Our target is a bacterial transcriptional regulator of the ArsR family, with this sequence: MNKLTEVFKALSDRNRLRIVLALTKYDELCACQLTELIQVTSATASRHMGVLISAKIVESRKDGRWVFYRLCKEQSDLNALIHWVELQLRNDSAAKLDEKDLAKITSIDPEELCREQRGAKCCS

We start from a minibinder of 63 residues: SPSLKKEFKSAFRNFLKVTGLDAILSADDDDDDDDAWLRALGTSGSENNRALYKLYQKSMDAA

The two are predicted to dock like this:
Amino acid sequence: MNKLTEVFKALSDRNRLRIVLALTKYDELCACQLTELIQVTSATASRHMGVLISAKIVESRKDGRWVFYRLCKEQSDLNALIHWVELQLRNDSAAKLDEKDLAKITSIDPEELCREQRGAKCCS
Amino acid sequence: SPSLKKEFKSAFRNFLKVTGLDAILSADDDDDDDDAWLRALGTSGSENNRALYKLYQKSMDAA
């Protein structure tokens, strides 16, 4: 009934759309990879992921100290909507830049990437 | 309920704005016809956009 209302609200943000598109290209991404992609604080990225999880668009799993995210694939209406987003934005210049950046980010050892992010915040 | 339908419609409109359907949203800025953008979406030349409209209608009817 109100399921898509929360989904539309969750997707009405550029960074959350960027996250969802990234998860259509890579089956799972860790918190550090998503933080690096959207260039916000870790706290801001975590808040965006919380919104997407609450709307049941994304789910998470923990693997030791890492948190990995993936799209929920159980609901056909959500899948159709995400497919629409993919097609709508396939030629969008910002989405193309994100795809290029994501290829670079995913080539970095995830442990090294997470370590660099934590180190950058220790001096404030 | 009318309140839930209004919230759903507003959420959908904002989603269209963020995903770059500004031309559809600008179809009518007149207060007398708040739904012109929905008709523009439903009659869009894009099959993908018409499919989105059908999804919206299905969800609105269920609300």

The site is a mostly helical, hydrophobic surface formed by the target's Leu4, Phe8, Leu11, Leu17, Leu81, Trp84 and Val85, with polar partners such as Lys9, Ser12, Asp77 and Gln88. From its first helix, the binder brings Phe8, Phe12 and Phe15 against the target's own Phe8. Its fourth helix sets Asn49 and Leu52 against target Trp84, and Lys58 in a salt bridge with target Asp77.

Every structure here is predicted, and every outcome is computed from the modelled interface rather than measured. Each mutant is made from, and compared with, the best design so far, which we call the template.

We begin with alanine 63 to leucine, and the mutant scores above the template. At the binder's very end, alanine only grazes target Met1, and leucine grazes Asn2 instead. Such light contacts do not explain the gain, but Leu63 joins the template.

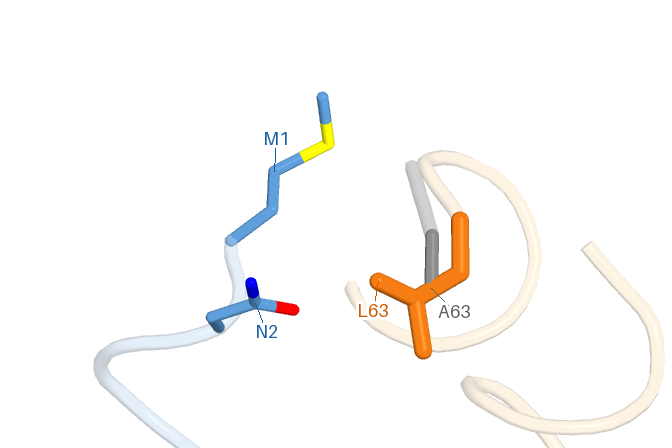
Alanine 63 to leucine near target Met1 and Asn2, with the old side chain gray, the new one orange and target residues blue. Dashes in these pictures mark polar contacts in a single prediction; only those that persist from model to model count as bonds in the text.

Asparagine 14 to serine with phenylalanine 15 to isoleucine gives a predicted loss. Position 14 brushes target Ser12 either way. Ile15 keeps target Phe8, Leu11 and Leu81 and the backbone hydrogen bond to Ser12, but no longer reaches Trp84 or Val85, while binder Thr19 loses target Leu17. Isoleucine branches close to the backbone and may sit awkwardly in this helix, though we cannot separate the edits. Neither is kept.

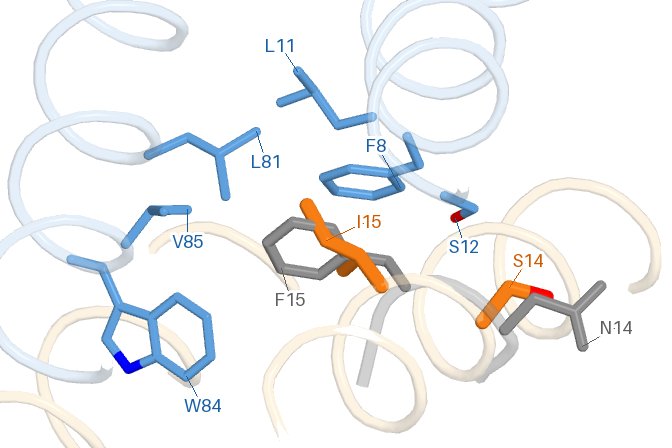
Phenylalanine 15 to isoleucine and asparagine 14 to serine, with target Phe8, Leu11, Ser12, Leu81, Trp84 and Val85.

With leucine 52 to isoleucine and alanine 62 to glutamate, predicted affinity is lower. Both lie in the fourth helix, where position 62 makes no lasting target contact. Ile52 still meets target Trp84 and adds Leu81, but binder Thr19 loses its backbone hydrogen bond to target Gln88. That loss may matter, though either edit could be responsible. The template stands.

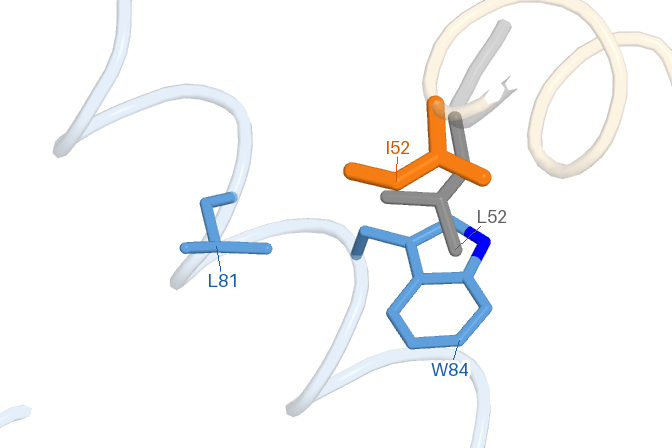
Leucine 52 to isoleucine beside target Leu81 and Trp84.

Leucine 21 to alanine, paired with asparagine 48 to alanine, is predicted to be neutral. Loop residue Leu21 rests on target Trp84 and Gln88, which alanine scarcely reaches, and position 48 only skims Trp84 and Leu87 in both models. Binder Leu16 now meets Trp84, perhaps compensating. Neutral edits are not carried forward.

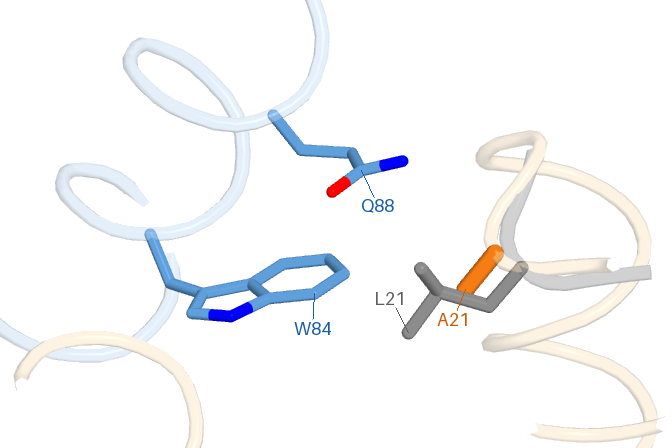
Leucine 21 to alanine beside target Trp84 and Gln88.

Now take phenylalanine 8 to leucine with serine 59 to histidine: a predicted gain. Leu8 covers the same target residues as the ring it replaces, Leu4, Thr5 and Phe8. In the fourth helix, where serine hardly reaches target Leu4, His59 lies against it and hydrogen-bonds to Asp77. Meanwhile binder Glu7 loses its packing and its salt bridge to target Lys9. Histidine offers both a flat ring and a hydrogen-bond donor, so it plausibly suits this mixed surface, but the credit belongs to the pair. Both edits enter the template.

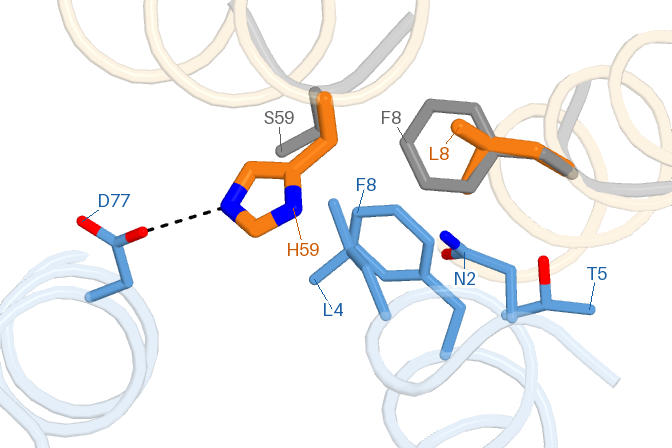
Phenylalanine 8 to leucine and serine 59 to histidine, with target Asn2, Leu4, Thr5, Phe8 and Asp77.

Lysine 6 to arginine scores level with the new template. This swaps one positive side chain for another in the first helix, and neither has a steady partner on the target.

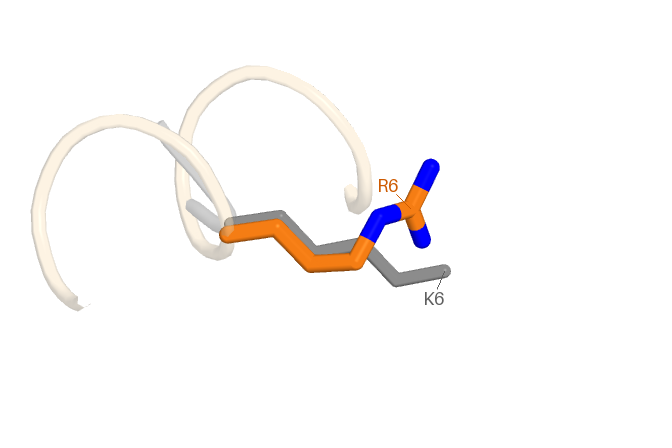
Lysine 6 to arginine, with no target residue close enough to draw.

Alanine 36 to aspartate leaves predicted affinity about the same. The position is in the third helix and stays off the interface, so the added charge presumably has little to act on.

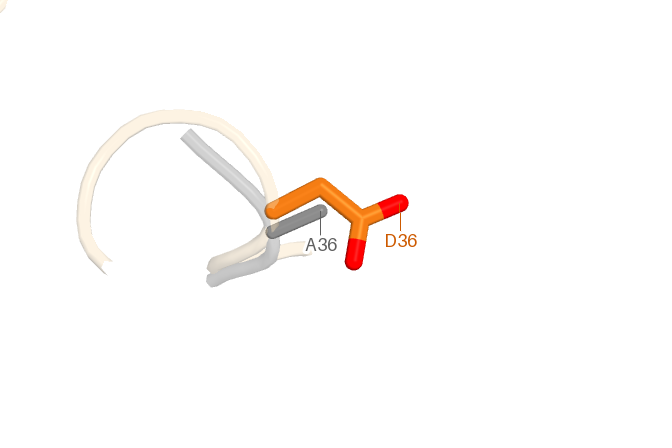
Alanine 36 to aspartate, with no target residue within drawing range.

The mutant combining proline 2 to arginine and asparagine 48 to alanine is predicted to be neutral. Position 2, at the start of the first helix, engages the target in neither form. In this template Asn48 leans on target Leu87, whereas alanine only brushes Leu87 and Trp84, so that contact appears to contribute little.

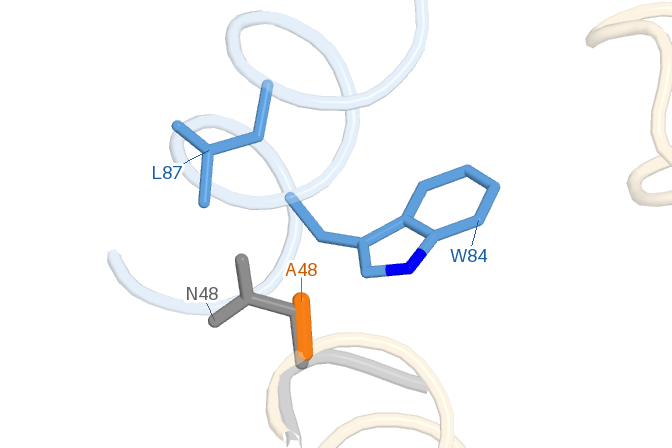
Asparagine 48 to alanine near target Trp84 and Leu87.

Asparagine 48 to alanine, this time with lysine 58 to arginine, brings no predicted change. Ala48 again loosens the contact with target Leu87, and Arg58 preserves the salt bridge to target Asp77. Either positive side chain seems able to serve that carboxylate.

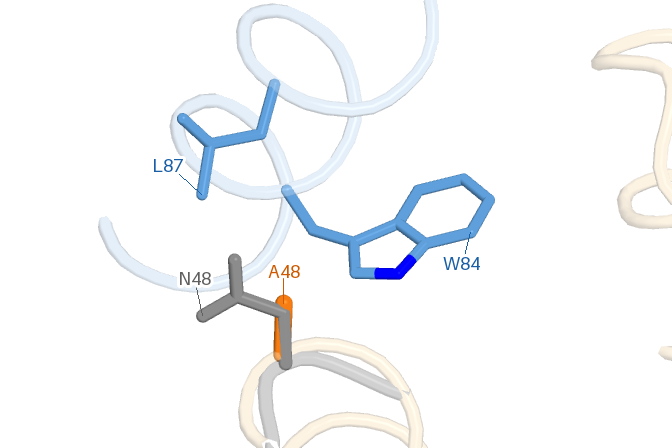
Asparagine 48 to alanine in this mutant, with target Trp84 and Leu87.

Asparagine 14 to aspartate with aspartate 22 to asparagine scores about even with the template. Position 14 still just grazes target Ser12, and position 22, in the second helix, has no stable target contact before or after. In effect, a negative charge moves between peripheral sites.

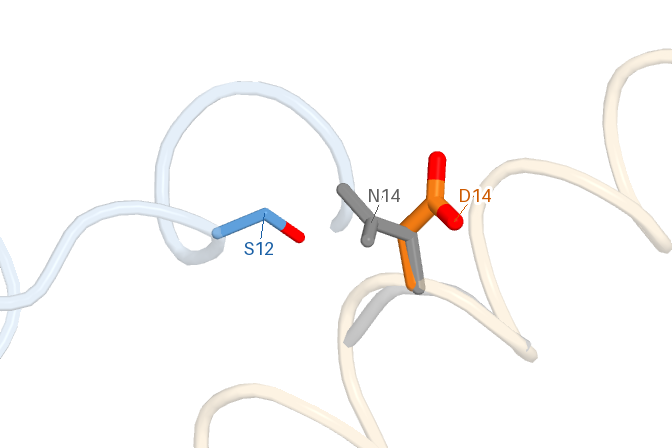
Asparagine 14 to aspartate beside target Ser12.

Phenylalanine 12 to tryptophan with asparagine 49 to isoleucine scores far below the template. Trp12 still contacts target Phe8, but Ile49 cannot make asparagine's hydrogen bond to target Trp84 and hardly touches it. Binder Asn48 picks up a backbone hydrogen bond to Trp84, and binder Thr19 loses target Leu17. The bulkier ring, the missing polar side chain or both could be at fault, and we discard the pair.

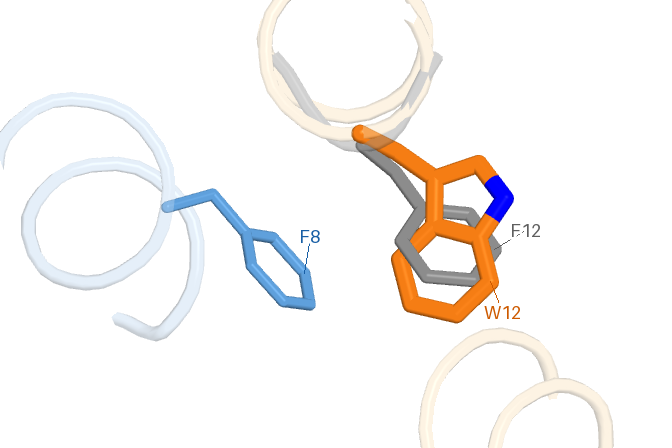
Phenylalanine 12 to tryptophan beside target Phe8.

Phenylalanine 12 to aspartate, on its own, is predicted to be strongly deleterious. Phe12 lies against target Phe8, but the mutant cannot be placed reliably on the target, so we have no new contacts to read. A short, charged side chain is probably a poor substitute for a ring in this hydrophobic setting. Phe12 stays.

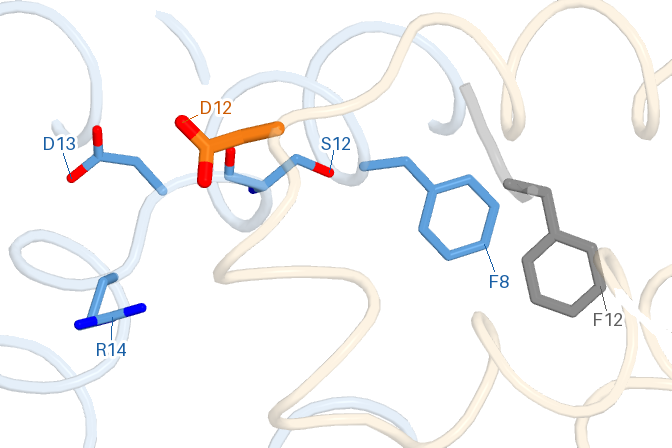
Phenylalanine 12 to aspartate, laid onto the template's pose, with target Phe8, Ser12, Asp13 and Arg14.

For glutamate 7 to glutamine with phenylalanine 12 to glutamate, predicted affinity is far lower. Position 7 skims target Thr5 either way, and Glu12 still reaches target Phe8. Elsewhere the interface rearranges: binder Thr19 loses target Trp84 and Gln88, the salt bridge to target Asp77 breaks, and binder Trp37 and Leu41 come against Trp84. Given the aspartate result, the charge at position 12 is the likelier cause. We keep the template.

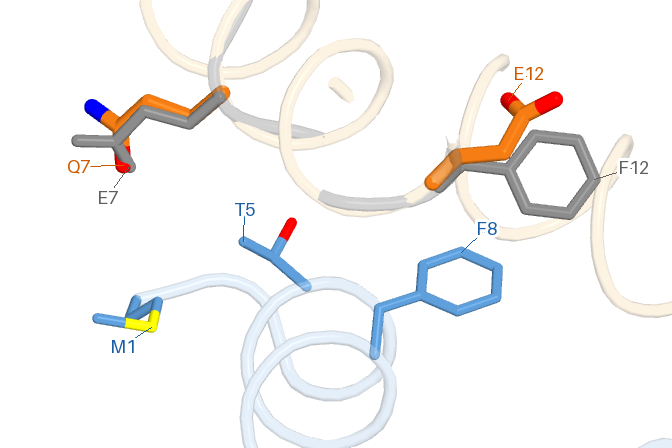
Phenylalanine 12 to glutamate and glutamate 7 to glutamine, with target Met1, Thr5 and Phe8.

Glutamate 7 to valine with phenylalanine 15 to leucine is predicted to be neutral. Val7 has only glancing contact with target Thr5 and Lys9. Leu15 holds target Phe8, Leu11 and the backbone bond to Ser12 but gives up Leu81, Trp84 and Val85, while binder Ala11 and Leu16 take up contact with Phe8 and Trp84. Shorter reach alone is therefore unlikely to explain the earlier Ile15 mutant.

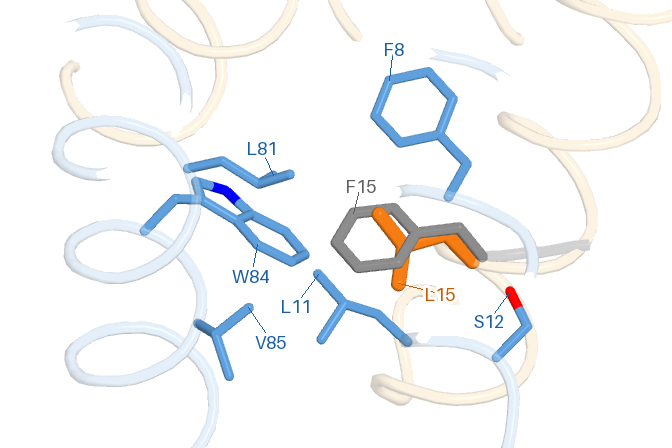
Phenylalanine 15 to leucine among target Phe8, Leu11, Ser12, Leu81, Trp84 and Val85.

Leucine 8 to glutamine scores on a par with the template. Glutamine stays against target Phe8 but lets go of Leu4 and Thr5. Binder Glu7 settles back onto target Thr5 and Lys9, which may offset that, although it also nears the like charge of target Glu6.

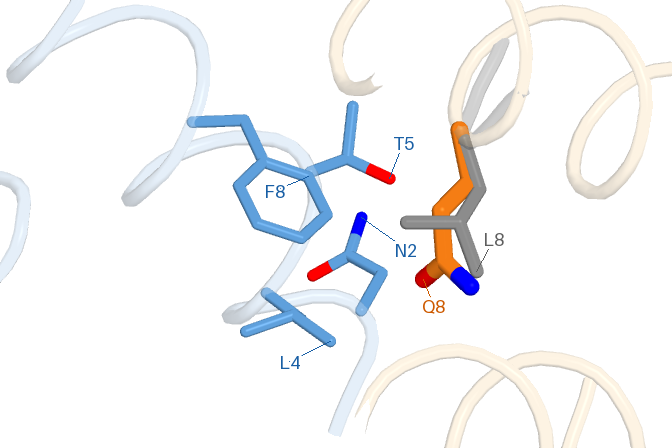
Leucine 8 to glutamine with target Asn2, Leu4, Thr5 and Phe8.

With phenylalanine 15 to methionine, predicted affinity is essentially unchanged. Met15 retains target Phe8, Leu11, Leu81 and the backbone bond to Ser12, losing Trp84 and Val85. Binder Leu16 meets Trp84, and Glu7 regains its salt bridge to target Lys9. A flexible hydrophobic side chain seems an adequate stand-in for the ring.

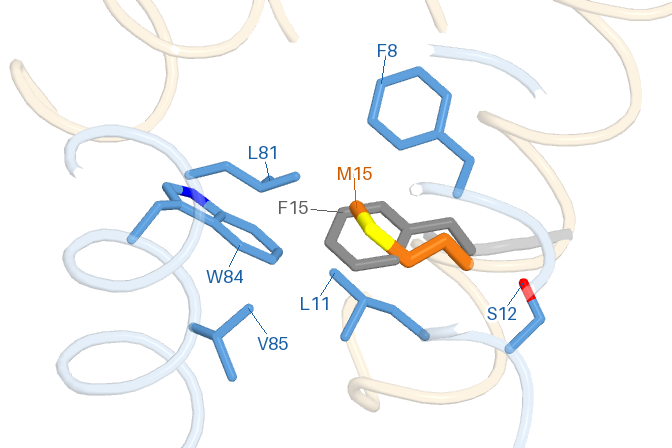
Phenylalanine 15 to methionine among target Phe8, Leu11, Ser12, Leu81, Trp84 and Val85.

Leucine 21 to phenylalanine yields neither a predicted gain nor a loss. Leucine rests on target Trp84, whereas the larger ring merely brushes Trp84 and Gln88. Extra bulk in this loop buys no extra packing, and binder Leu16 again comes against Trp84.

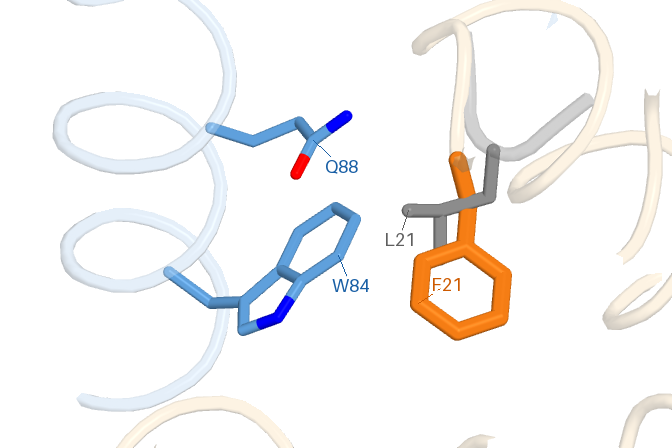
Leucine 21 to phenylalanine beside target Trp84 and Gln88.

Alanine 11 to histidine with threonine 19 to aspartate scores about the same as the template. In the first helix, His11 adds target Lys9 to alanine's contact with Thr5. Asp19 gives up target Leu17, Trp84 and the backbone hydrogen bond to Gln88, forming one to Arg14 instead. Binder Leu21 now reaches target Leu17 and Leu89, so gains and losses may cancel.

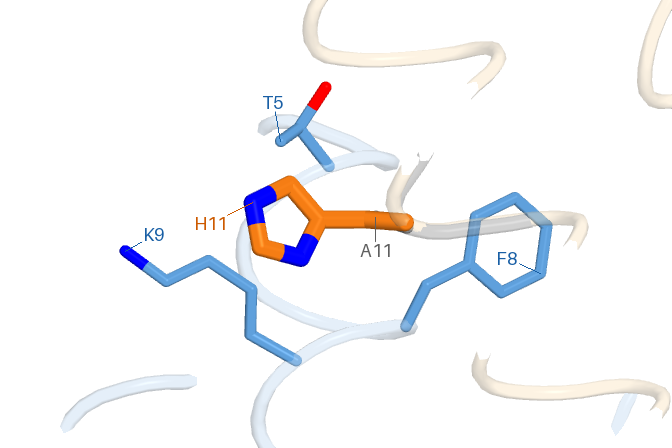
Alanine 11 to histidine with target Thr5, Phe8 and Lys9.

Leucine 21 to threonine is predicted to be neutral. The smaller, more polar residue trades leucine's packing against target Trp84 for a light touch on Trp84 and Gln88. Binder Leu16 contacts Trp84, as with the other replacements here, which may explain the tolerance.

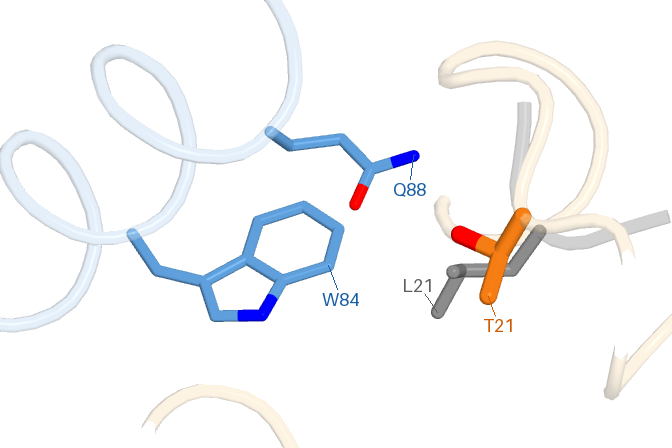
Leucine 21 to threonine beside target Trp84 and Gln88.

The best design, then, carries phenylalanine 8 to leucine, serine 59 to histidine and alanine 63 to leucine. It scores far above the start, and its interface is predicted with confidence. Here is its sequence: SPSLKKELKSAFRNFLKVTGLDAILSADDDDDDDDAWLRALGTSGSENNRALYKLYQKHMDAL

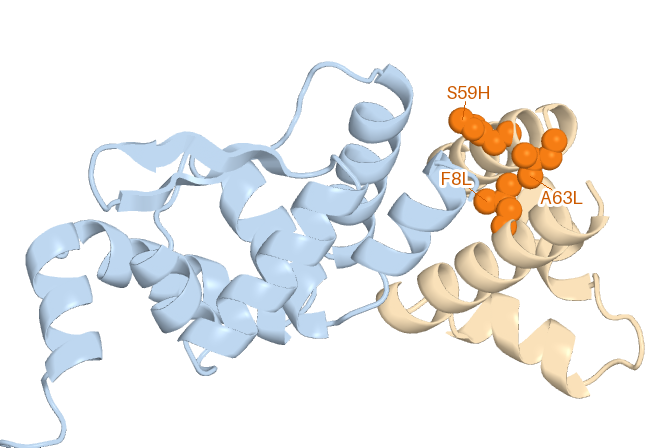
The final complex, with the target pale blue, the binder pale orange and the side chains that differ from the start as orange spheres.

So what does this target want? The predictions favor hydrophobic side chains on the binder's first helix around target Phe8. Phenylalanine is the choice at position 12, since every mutant replacing it shows a large predicted loss, although only aspartate is tested alone. Position 15 accepts phenylalanine, methionine or leucine. Position 8 needs no ring, and tolerates glutamine as well as leucine.

On the fourth helix, the favored design keeps Asn49 and Leu52 against target Trp84, and meets target Asp77 with a positive residue at 58 and histidine at 59, whose predicted benefit is seen only together with Leu8. Leucine is also favored at position 63, for unclear reasons. Binder positions 6, 21, 36 and 48 appear indifferent to the replacements tried.

Above all, the predictions argue against a negative charge at position 12. They also suggest caution with tryptophan there and with isoleucine at 15, 49 or 52, bearing in mind that each of those comes with a second edit that may share the blame.